# Changing a minibinder against a DUF5615 domain-containing protein

The target is a DUF5615 domain-containing protein from unclassified Betaproteobacteria.

Target sequence: MLLLIDENVPDSVAKFFAARGHEVRFVRDLFPGGTPDPVIATWGNRVSAIVVTWDHDFEHLISRVPKGSKSAFHRLGRISFRCREPRGLELAQRWIASIEFHYEQALSRDDIRMIIQIQENGFKAW

Starting binder: SLEEIINEALRYLVAALERFLEIIDEFFDTSDYDEVEDELADMEDIIVDLIDALIEAKIKLKEQ

This is the structural model for those sequences.
Amino acid sequence: MLLLIDENVPDSVAKFFAARGHEVRFVRDLFPGGTPDPVIATWGNRVSAIVVTWDHDFEHLISRVPKGSKSAFHRLGRISFRCREPRGLELAQRWIASIEFHYEQALSRDDIRMIIQIQENGFKAW
Amino acid sequence: SLEEIINEALRYLVAALERFLEIIDEFFDTSDYDEVEDELADMEDIIVDLIDALIEAKIKLKEQ
């Protein structure tokens, strides 16, 4: 997976994904400071990245009106965490096999994006 | 440095794409937008491809 790590993601979670063998890139290393989320998402969609985030604002990126816009984000994946940050590593470790399974399933679809939400007590995939 | 030049170019292209996305959102579904929709989509692709090329260059420089 090509994972695009948002600023608010604990380093331990990013390191875990990298140790699992995924390509990990930090938003802060790629884009100038203050780059708006829509720009990051448009680029991420172009390269079929998966955004790792604690921020609900990224959920709004996929709700853009699709008519006439290539920014519909149909190739932009997301792993969002709805848990306290100290639990991030534990929950990433718990669900990594399910995350990777859903990624493989997404690759077999016309819409190759993976949408996952990790919660304190659960896991959602779409 | 070469990295500084790449970062400066990225700032301009990021600002251009941000403004372009704002224009699309503001004028979406108007008759003027519908008339030039294909041209605007092509321009978005070009700007994003330029940004991607600069990001790839940054990654390559940092991995050396």
């Amino acid at each position: 997976m090509l994972l695009l790590i948002d600023e608010n993601v604990p380093d331990s979670v990013a390191k875990f994904f990298a140790a699992r063998g995924h390509e990990v890139r930090f938003v802060r290393d790629l884009f100038p400071g203050g780059t708006p989320d829509p720009v990051i998402a448009t680029w991420g969609n172009r390269v079929s990245a998966i955004v790792v985030t604690w921020d609900h604002d990224f959920e709004h990126l996929i709700s853009r009106v699709p008519k006439g816009s290539k920014s519909a984000f149909h190739r932009l994946g997301r792993i969002s965490f709805r848990c306290r940050e100290p639990r991030g590593l534990e929950l990433a470790q718990r669900w990594i096999a399910s995350i990777e399974f859903h990624y493989e399933q997404a690759l077999s679809r016309d819409d190759i994006r993976m949408i996952i939400q990790i919660q304190e007590n659960g896991f959602k995939a779409w | 440095s070469l990295e500084e030049i790449i970062n400066e170019a990225l700032r301009y292209l990021v600002a251009a794409l941000e403004r372009f996305l704002e224009i699309i959102d503001e004028f979406f579904d108007t008759s003027d937008y519908d008339e030039v929709e294909d041209e605007l989509a092509d321009m978005e692709d070009i700007i994003v491809d330029l940004i991607d090329a600069l990001i790839e260059a940054k990654i390559k420089l940092k991995e050396q």

All structures and binding outcomes here are computed predictions, not measurements.

## Mutant 1

Q: What is the expected effect of E8→N on binding?

A: Essentially none is expected, so the starting design remains the incumbent, the best so far. Position 8, on the binder's first helix, makes no steady target contact as glutamate or asparagine. Its charge appears dispensable.

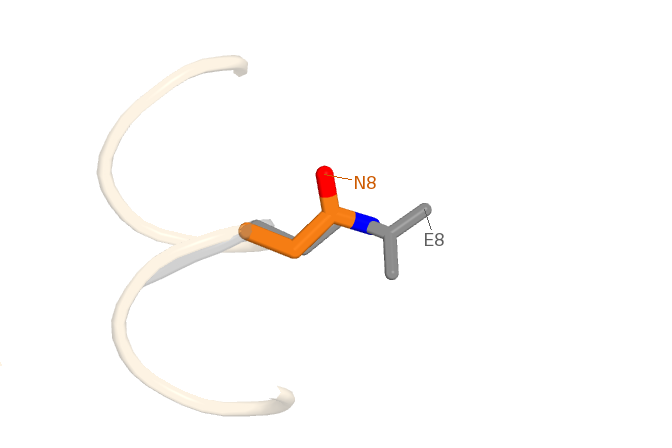
E8→N, with no target residue near enough to draw; close-ups show the old side chain in gray, the new in orange and target residues in blue. Here and below, any dashes link polar atoms that lie close in one sampled model; a bond that most other predictions lack is treated as absent in the text.

## Mutant 2

Q: Is L17→I a help, a hindrance or neither for binding?

A: A large predicted hindrance, and it is dropped. On the first helix, L17 rests against target V39 and T42, whereas isoleucine reaches only V39. The two are equally large and hydrophobic, so shape is the likely cause: isoleucine branches closer to the backbone.

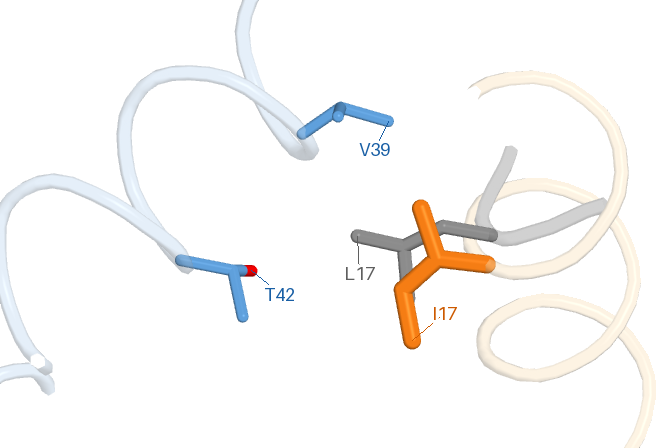
L17→I beside target V39 and T42.

## Mutant 3

Q: Would the Y12→G mutant be preferred over the incumbent?

A: No; neither is predicted to bind better, and Y12 stays. This first-helix position has no steady target contact with or without its ring. A hydrogen bond appears elsewhere, from binder E44 to target S69, without evident benefit.

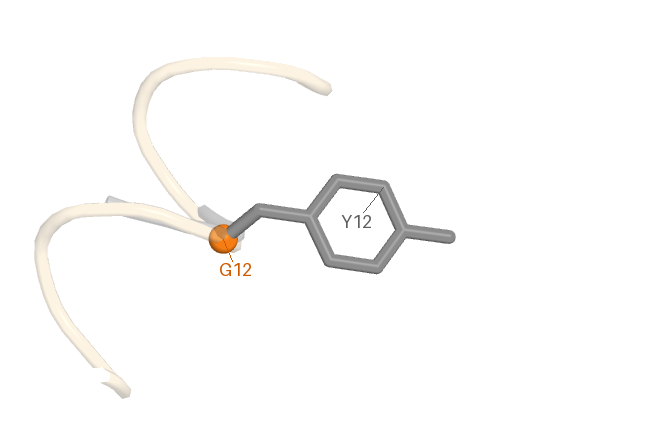
Y12→G, with no target residue within drawing range.

## Mutant 4

Q: Would D29→E, D52→Y and K62→M together compromise the binder's hold?

A: Yes, severely in the prediction, and all are discarded. The mutant has no reliable bound arrangement. In the incumbent, the binder's loop residue D29 has no steady partner, and K62 on the second helix only grazes target D29. D52, on that same helix, lies against target W43 and hydrogen-bonds to it. Replacing this small acceptor with a bulky ring is the likeliest problem, though that change is not tested alone.

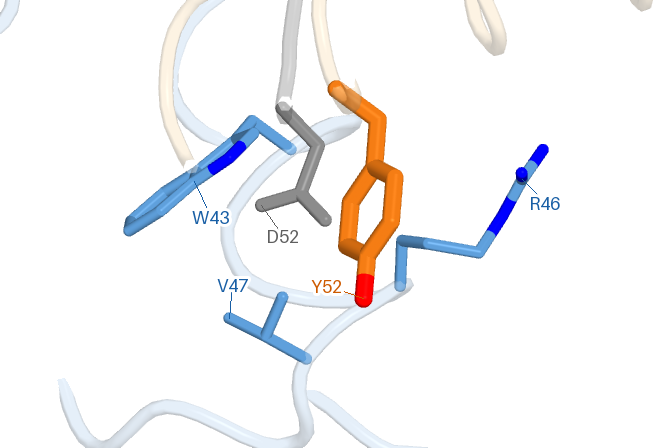
D52→Y with target W43, R46 and V47.

## Mutant 5

Q: True or false: D25→K would cost the binder some binding.

A: False; predicted binding is retained, and the incumbent stands. Neither residue at this first-helix position steadily engages the target. Elsewhere, binder D45 gains a salt bridge to target R46 while binder F28 leaves target G68, with no net effect.

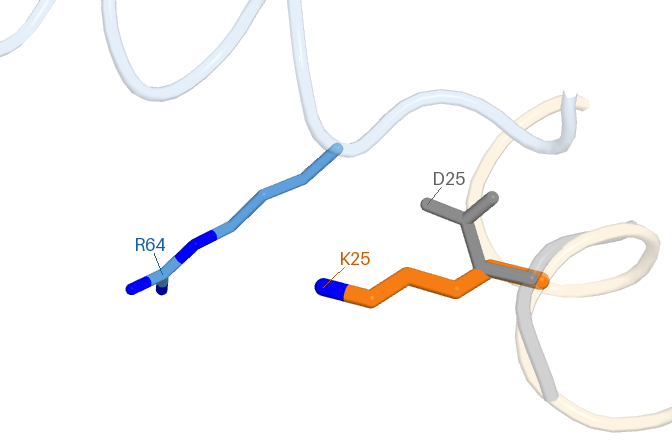
D25→K near target R64.

## Mutant 6

Q: Does combining V14→I, F28→K and Y33→S raise, lower or preserve binding?

A: It sharply lowers predicted binding and is rejected. In the incumbent, first-helix V14 sits against target T35 and V39, and F28 against target K67 and G68. Second-helix Y33 touches target G68 and hydrogen-bonds to its backbone. The mutant cannot be placed with confidence. Crowding at 14 or the loss of both rings could be responsible.

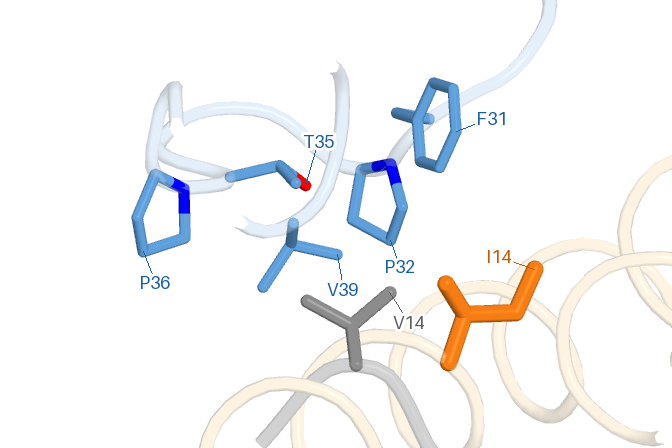
V14→I, overlaid on the earlier design's pose, with target F31, P32, T35, P36 and V39.

## Mutant 7

Q: What effect is E18→I expected to have?

A: It is expected to diminish binding, so E18 stays. On the first helix, glutamate touches target P36. Isoleucine keeps that contact and adds target V39, but binder L21 loses target P38. The loss may outweigh the gain: added hydrophobicity alone is not enough here.

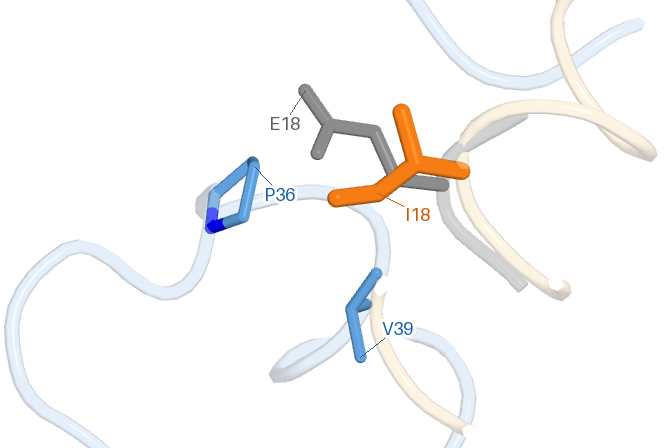
E18→I beside target P36 and V39.

## Mutant 8

Q: What is the verdict on E18→Y: help, hindrance or neither?

A: A predicted help, and this mutant becomes the incumbent. Where glutamate meets only target P36, tyrosine spans P36, P38 and V39. Aromatic rings often sit well against prolines, and this one probably succeeds by covering P38, which isoleucine leaves bare.

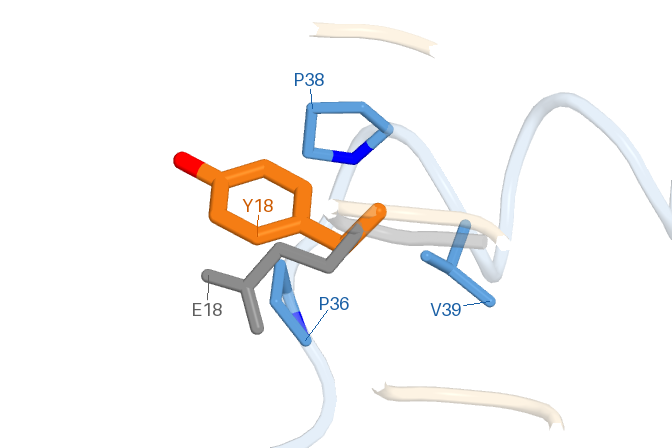
E18→Y with target P36, P38 and V39.

## Mutant 9

Q: Would the D25→E mutant engage the target better than the incumbent?

A: No, the two are predicted to bind alike, and D25 stays. Either acid merely brushes target K67. Binder I24 loses its contact with target G68, and binder D45 its contact and salt bridge with target K70, suggesting that these contribute little.

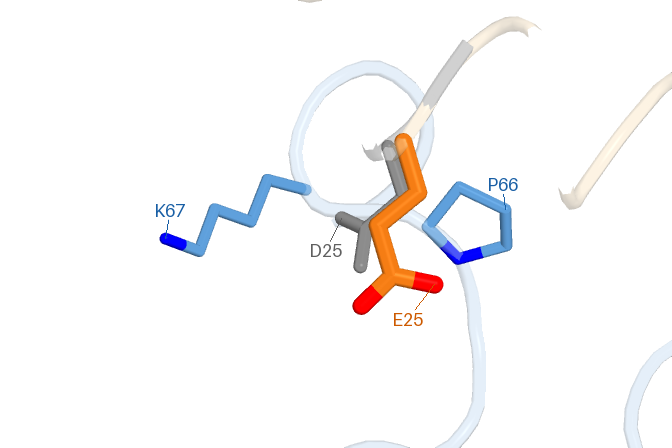
D25→E near target P66 and K67.

## Mutant 10

Q: Would L10→A, Y18→H and K62→H together loosen the binder's hold?

A: Yes, the modelled hold weakens, and none is kept. On the first helix, A10 still touches target P32 as leucine does, while H18 keeps target P36 and V39 but misses P38. H62 lacks the salt bridge that K62 now makes with target D29, and binder A41 and D45 lose target K70. Missing P38 fits the earlier results at 18, but no single change can be blamed.

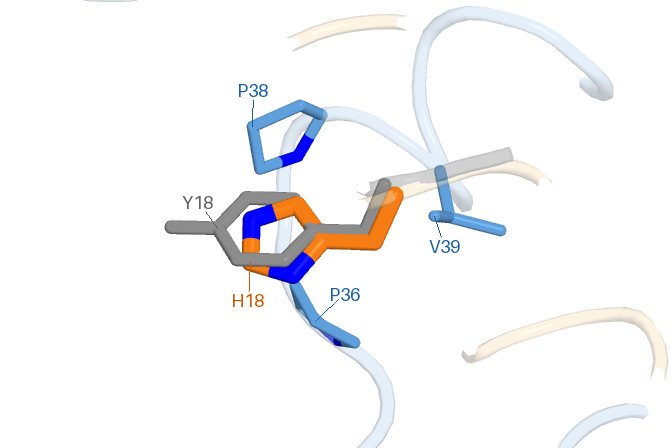
Y18→H with target P36, P38 and V39.

## Mutant 11

Q: True or false: D45→N would sacrifice some binding.

A: False; predicted binding holds steady, and the incumbent is unchanged. On the second helix, D45 lies against target K70 and forms a salt bridge with it. Neutral asparagine makes no steady contact. The pair may be worth little because water competes well for exposed charges.

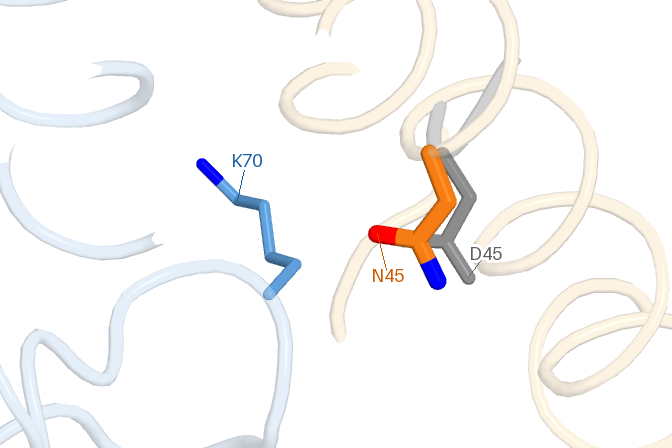
D45→N beside target K70.

## Mutant 12

Q: Does F28→I raise, lower or preserve binding?

A: It preserves predicted binding, and F28 stays. The ring rests on target K67 and G68, whereas isoleucine only skims target K67 and S71. Binder I24 and A41 also lose target G68 and K70, respectively. Close packing against this part of the target seems optional.

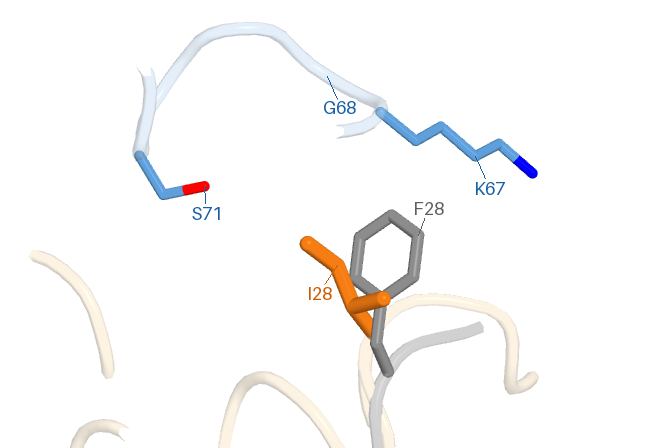
F28→I with target K67, G68 and S71.

## Mutant 13

Q: How is D25→S expected to affect binding?

A: No real effect is expected, so it is not adopted. Serine gives up aspartate's faint contact with target K67, while binder I24 and D45 stop packing against target G68 and K70. With lysine, glutamate and serine all tolerated, position 25 appears indifferent to charge.

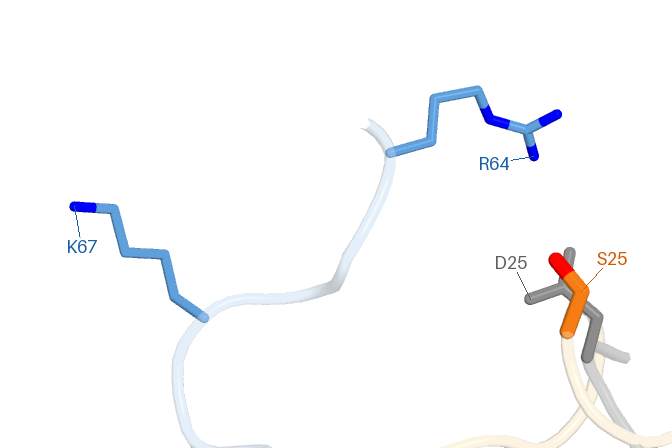
D25→S near target R64 and K67.

## Mutant 14

Q: Does L17→K help binding, hinder it or do neither?

A: It greatly hinders predicted binding, and L17 stays. Leucine fits against target V39 and T42, but with lysine no dependable complex emerges. Burying a charge there is probably costly. Given that isoleucine also fares badly, the site seems to need both leucine's nonpolar character and its shape.

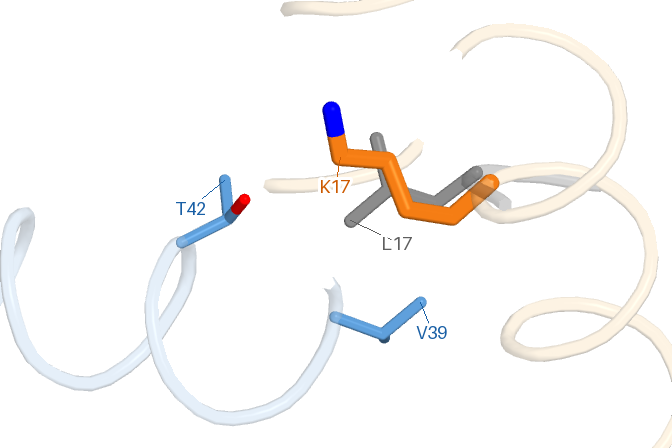
L17→K beside target V39 and T42.

## Mutant 15

Q: Would the I24→S mutant be favored over the incumbent?

A: No; their predicted binding is similar, and I24 stays. First-helix I24 touches target G68, while the smaller serine has no steady partner. Binder A41 and D45 also let go of target K70. Again, contacts with this stretch of the target appear expendable.

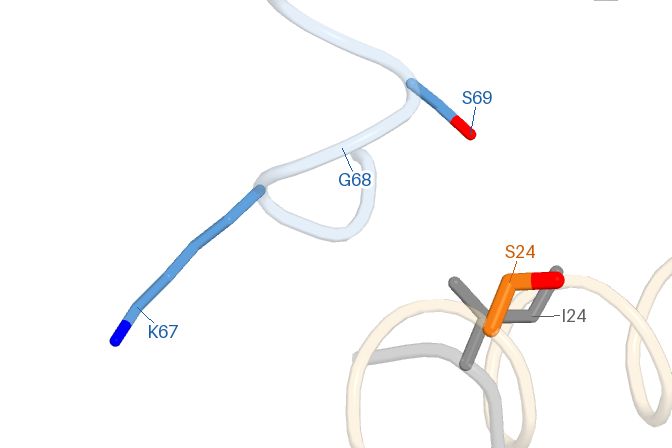
I24→S with target K67, G68 and S69.

## Mutant 16

Q: Is F20→T likely to compromise the binder's hold?

A: Unlikely; the hold is predicted to tighten, and this mutant becomes the incumbent. Neither residue at this first-helix position steadily touches the target. Elsewhere, binder E44 settles against target T42, and binder I24 leaves target G68. Removing the ring may let the binder's helices shift, but the contacts do not establish a cause.

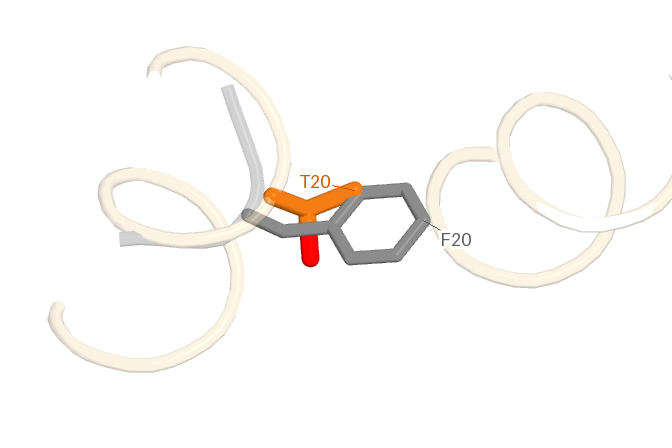
F20→T, with no target residue close enough to show.

## Mutant 17

Q: True or false: V14→K, L21→A and E44→L together would cost binding.

A: True; the predicted loss is large, and all are discarded. In the incumbent, V14 meets target T35 and V39, first-helix L21 meets target P38, and second-helix E44 meets target T42. The mutant's placement is too uncertain to assign contacts. A charge in valine's snug site and a shortened side chain at 21 are both plausible causes, but their effects cannot be separated.

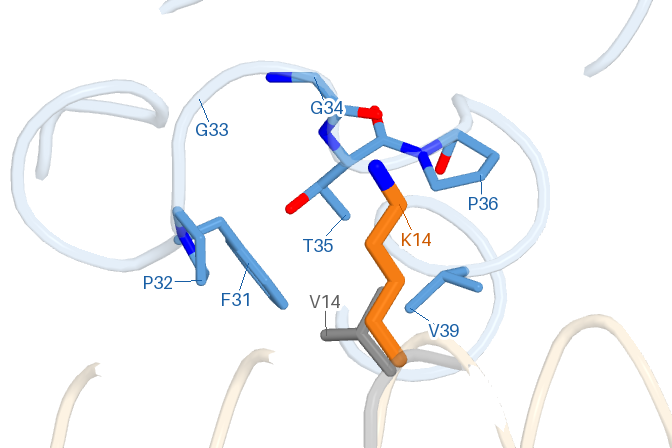
V14→K, overlaid on the earlier design's pose, with target F31, P32, G33, G34, T35, P36 and V39.

## Mutant 18

Q: Do D29→R, E35→S and E56→K together raise, lower or preserve binding?

A: They raise predicted binding, and all pass into the new incumbent. In the binder's loop, R29 gives up the salt bridge that aspartate had formed with target K67. On the second helix, position 35 has no steady contact before or after, and K56 just grazes target V47, where glutamate had no partner. Binder E44 loses target T42. These contacts do not explain the gain. The binder's reduced negative charge might contribute, but no individual change can take the credit.

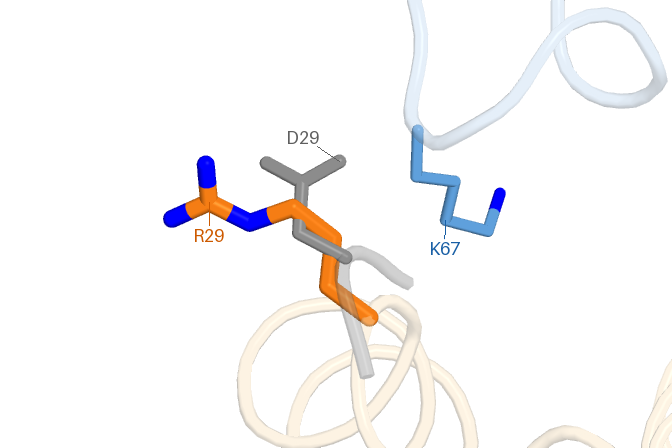
D29→R near target K67.

## Mutant 19

Q: What is the expected effect of I55→E?

A: It is expected to diminish binding drastically, so I55 stays. This second-helix isoleucine nestles among target L30, F31 and W43, and the glutamate mutant yields no trustworthy bound structure. A carboxylate would probably have to shed water there with no opposite charge to compensate.

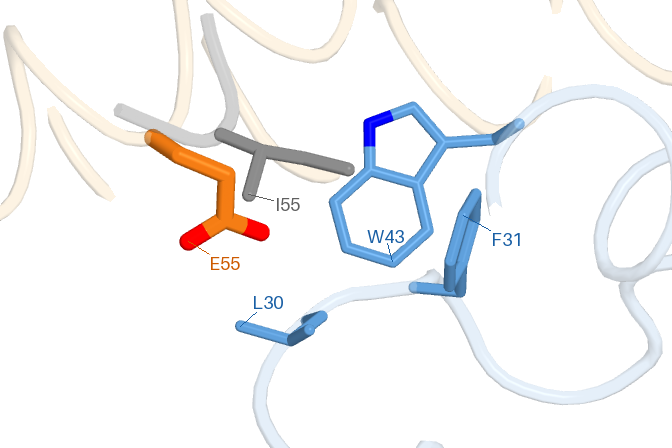
I55→E, overlaid on the earlier design's pose, with target L30, F31 and W43.

## What the target wants

The best design overall is mutant 18, which carries E18→Y, F20→T, D29→R, E35→S and E56→K. It is predicted to bind far better than the starting design, with a confidently modelled interface.

Final binder: SLEEIINEALRYLVAALYRTLEIIDEFFRTSDYDSVEDELADMEDIIVDLIDALIKAKIKLKEQ

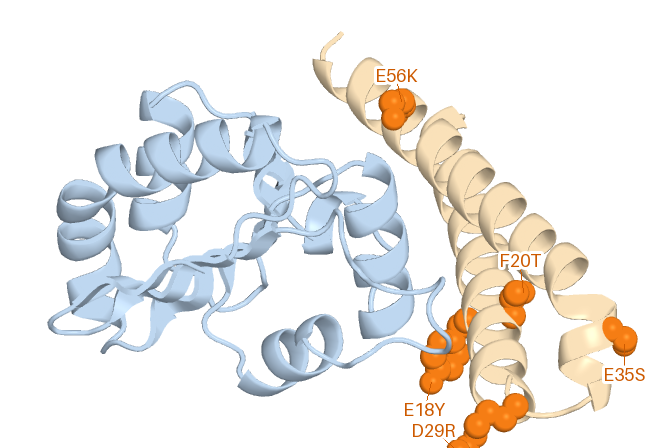
The final complex, with the target pale blue, the binder pale orange and side chains that differ from the start as orange spheres.

On the binder's first helix, the predictions favor leucine at 17 against target V39 and T42, and tyrosine at 18 across target P36, P38 and V39. Nonpolar V14 and L21 flank them, although these are tested only in combinations. L10 and R11 cover target P32.

On the second helix, the predictions favor hydrophobic I55 against target L30, F31 and W43. D52 hydrogen-bonds to target W43 and may need to remain a small acceptor. Other contacts persist but are untested: V48 lies against target T42, W43 and R46, and I59 against target R25 and L30. D49 and E63 form salt bridges with target R46 and R25, respectively, and K58 hydrogen-bonds to the backbone of target D29 and L30.

The predictions also favor threonine over phenylalanine at binder position 20, and R29, S35 and K56 as a set, for uncertain reasons. They tolerate the changes tried at 8, 12, 24, 25 and 45, as well as isoleucine at 28, and give little weight to contacts with target K67 through K70. They argue against lysine or isoleucine at 17, isoleucine at 18, and a negative charge at 55.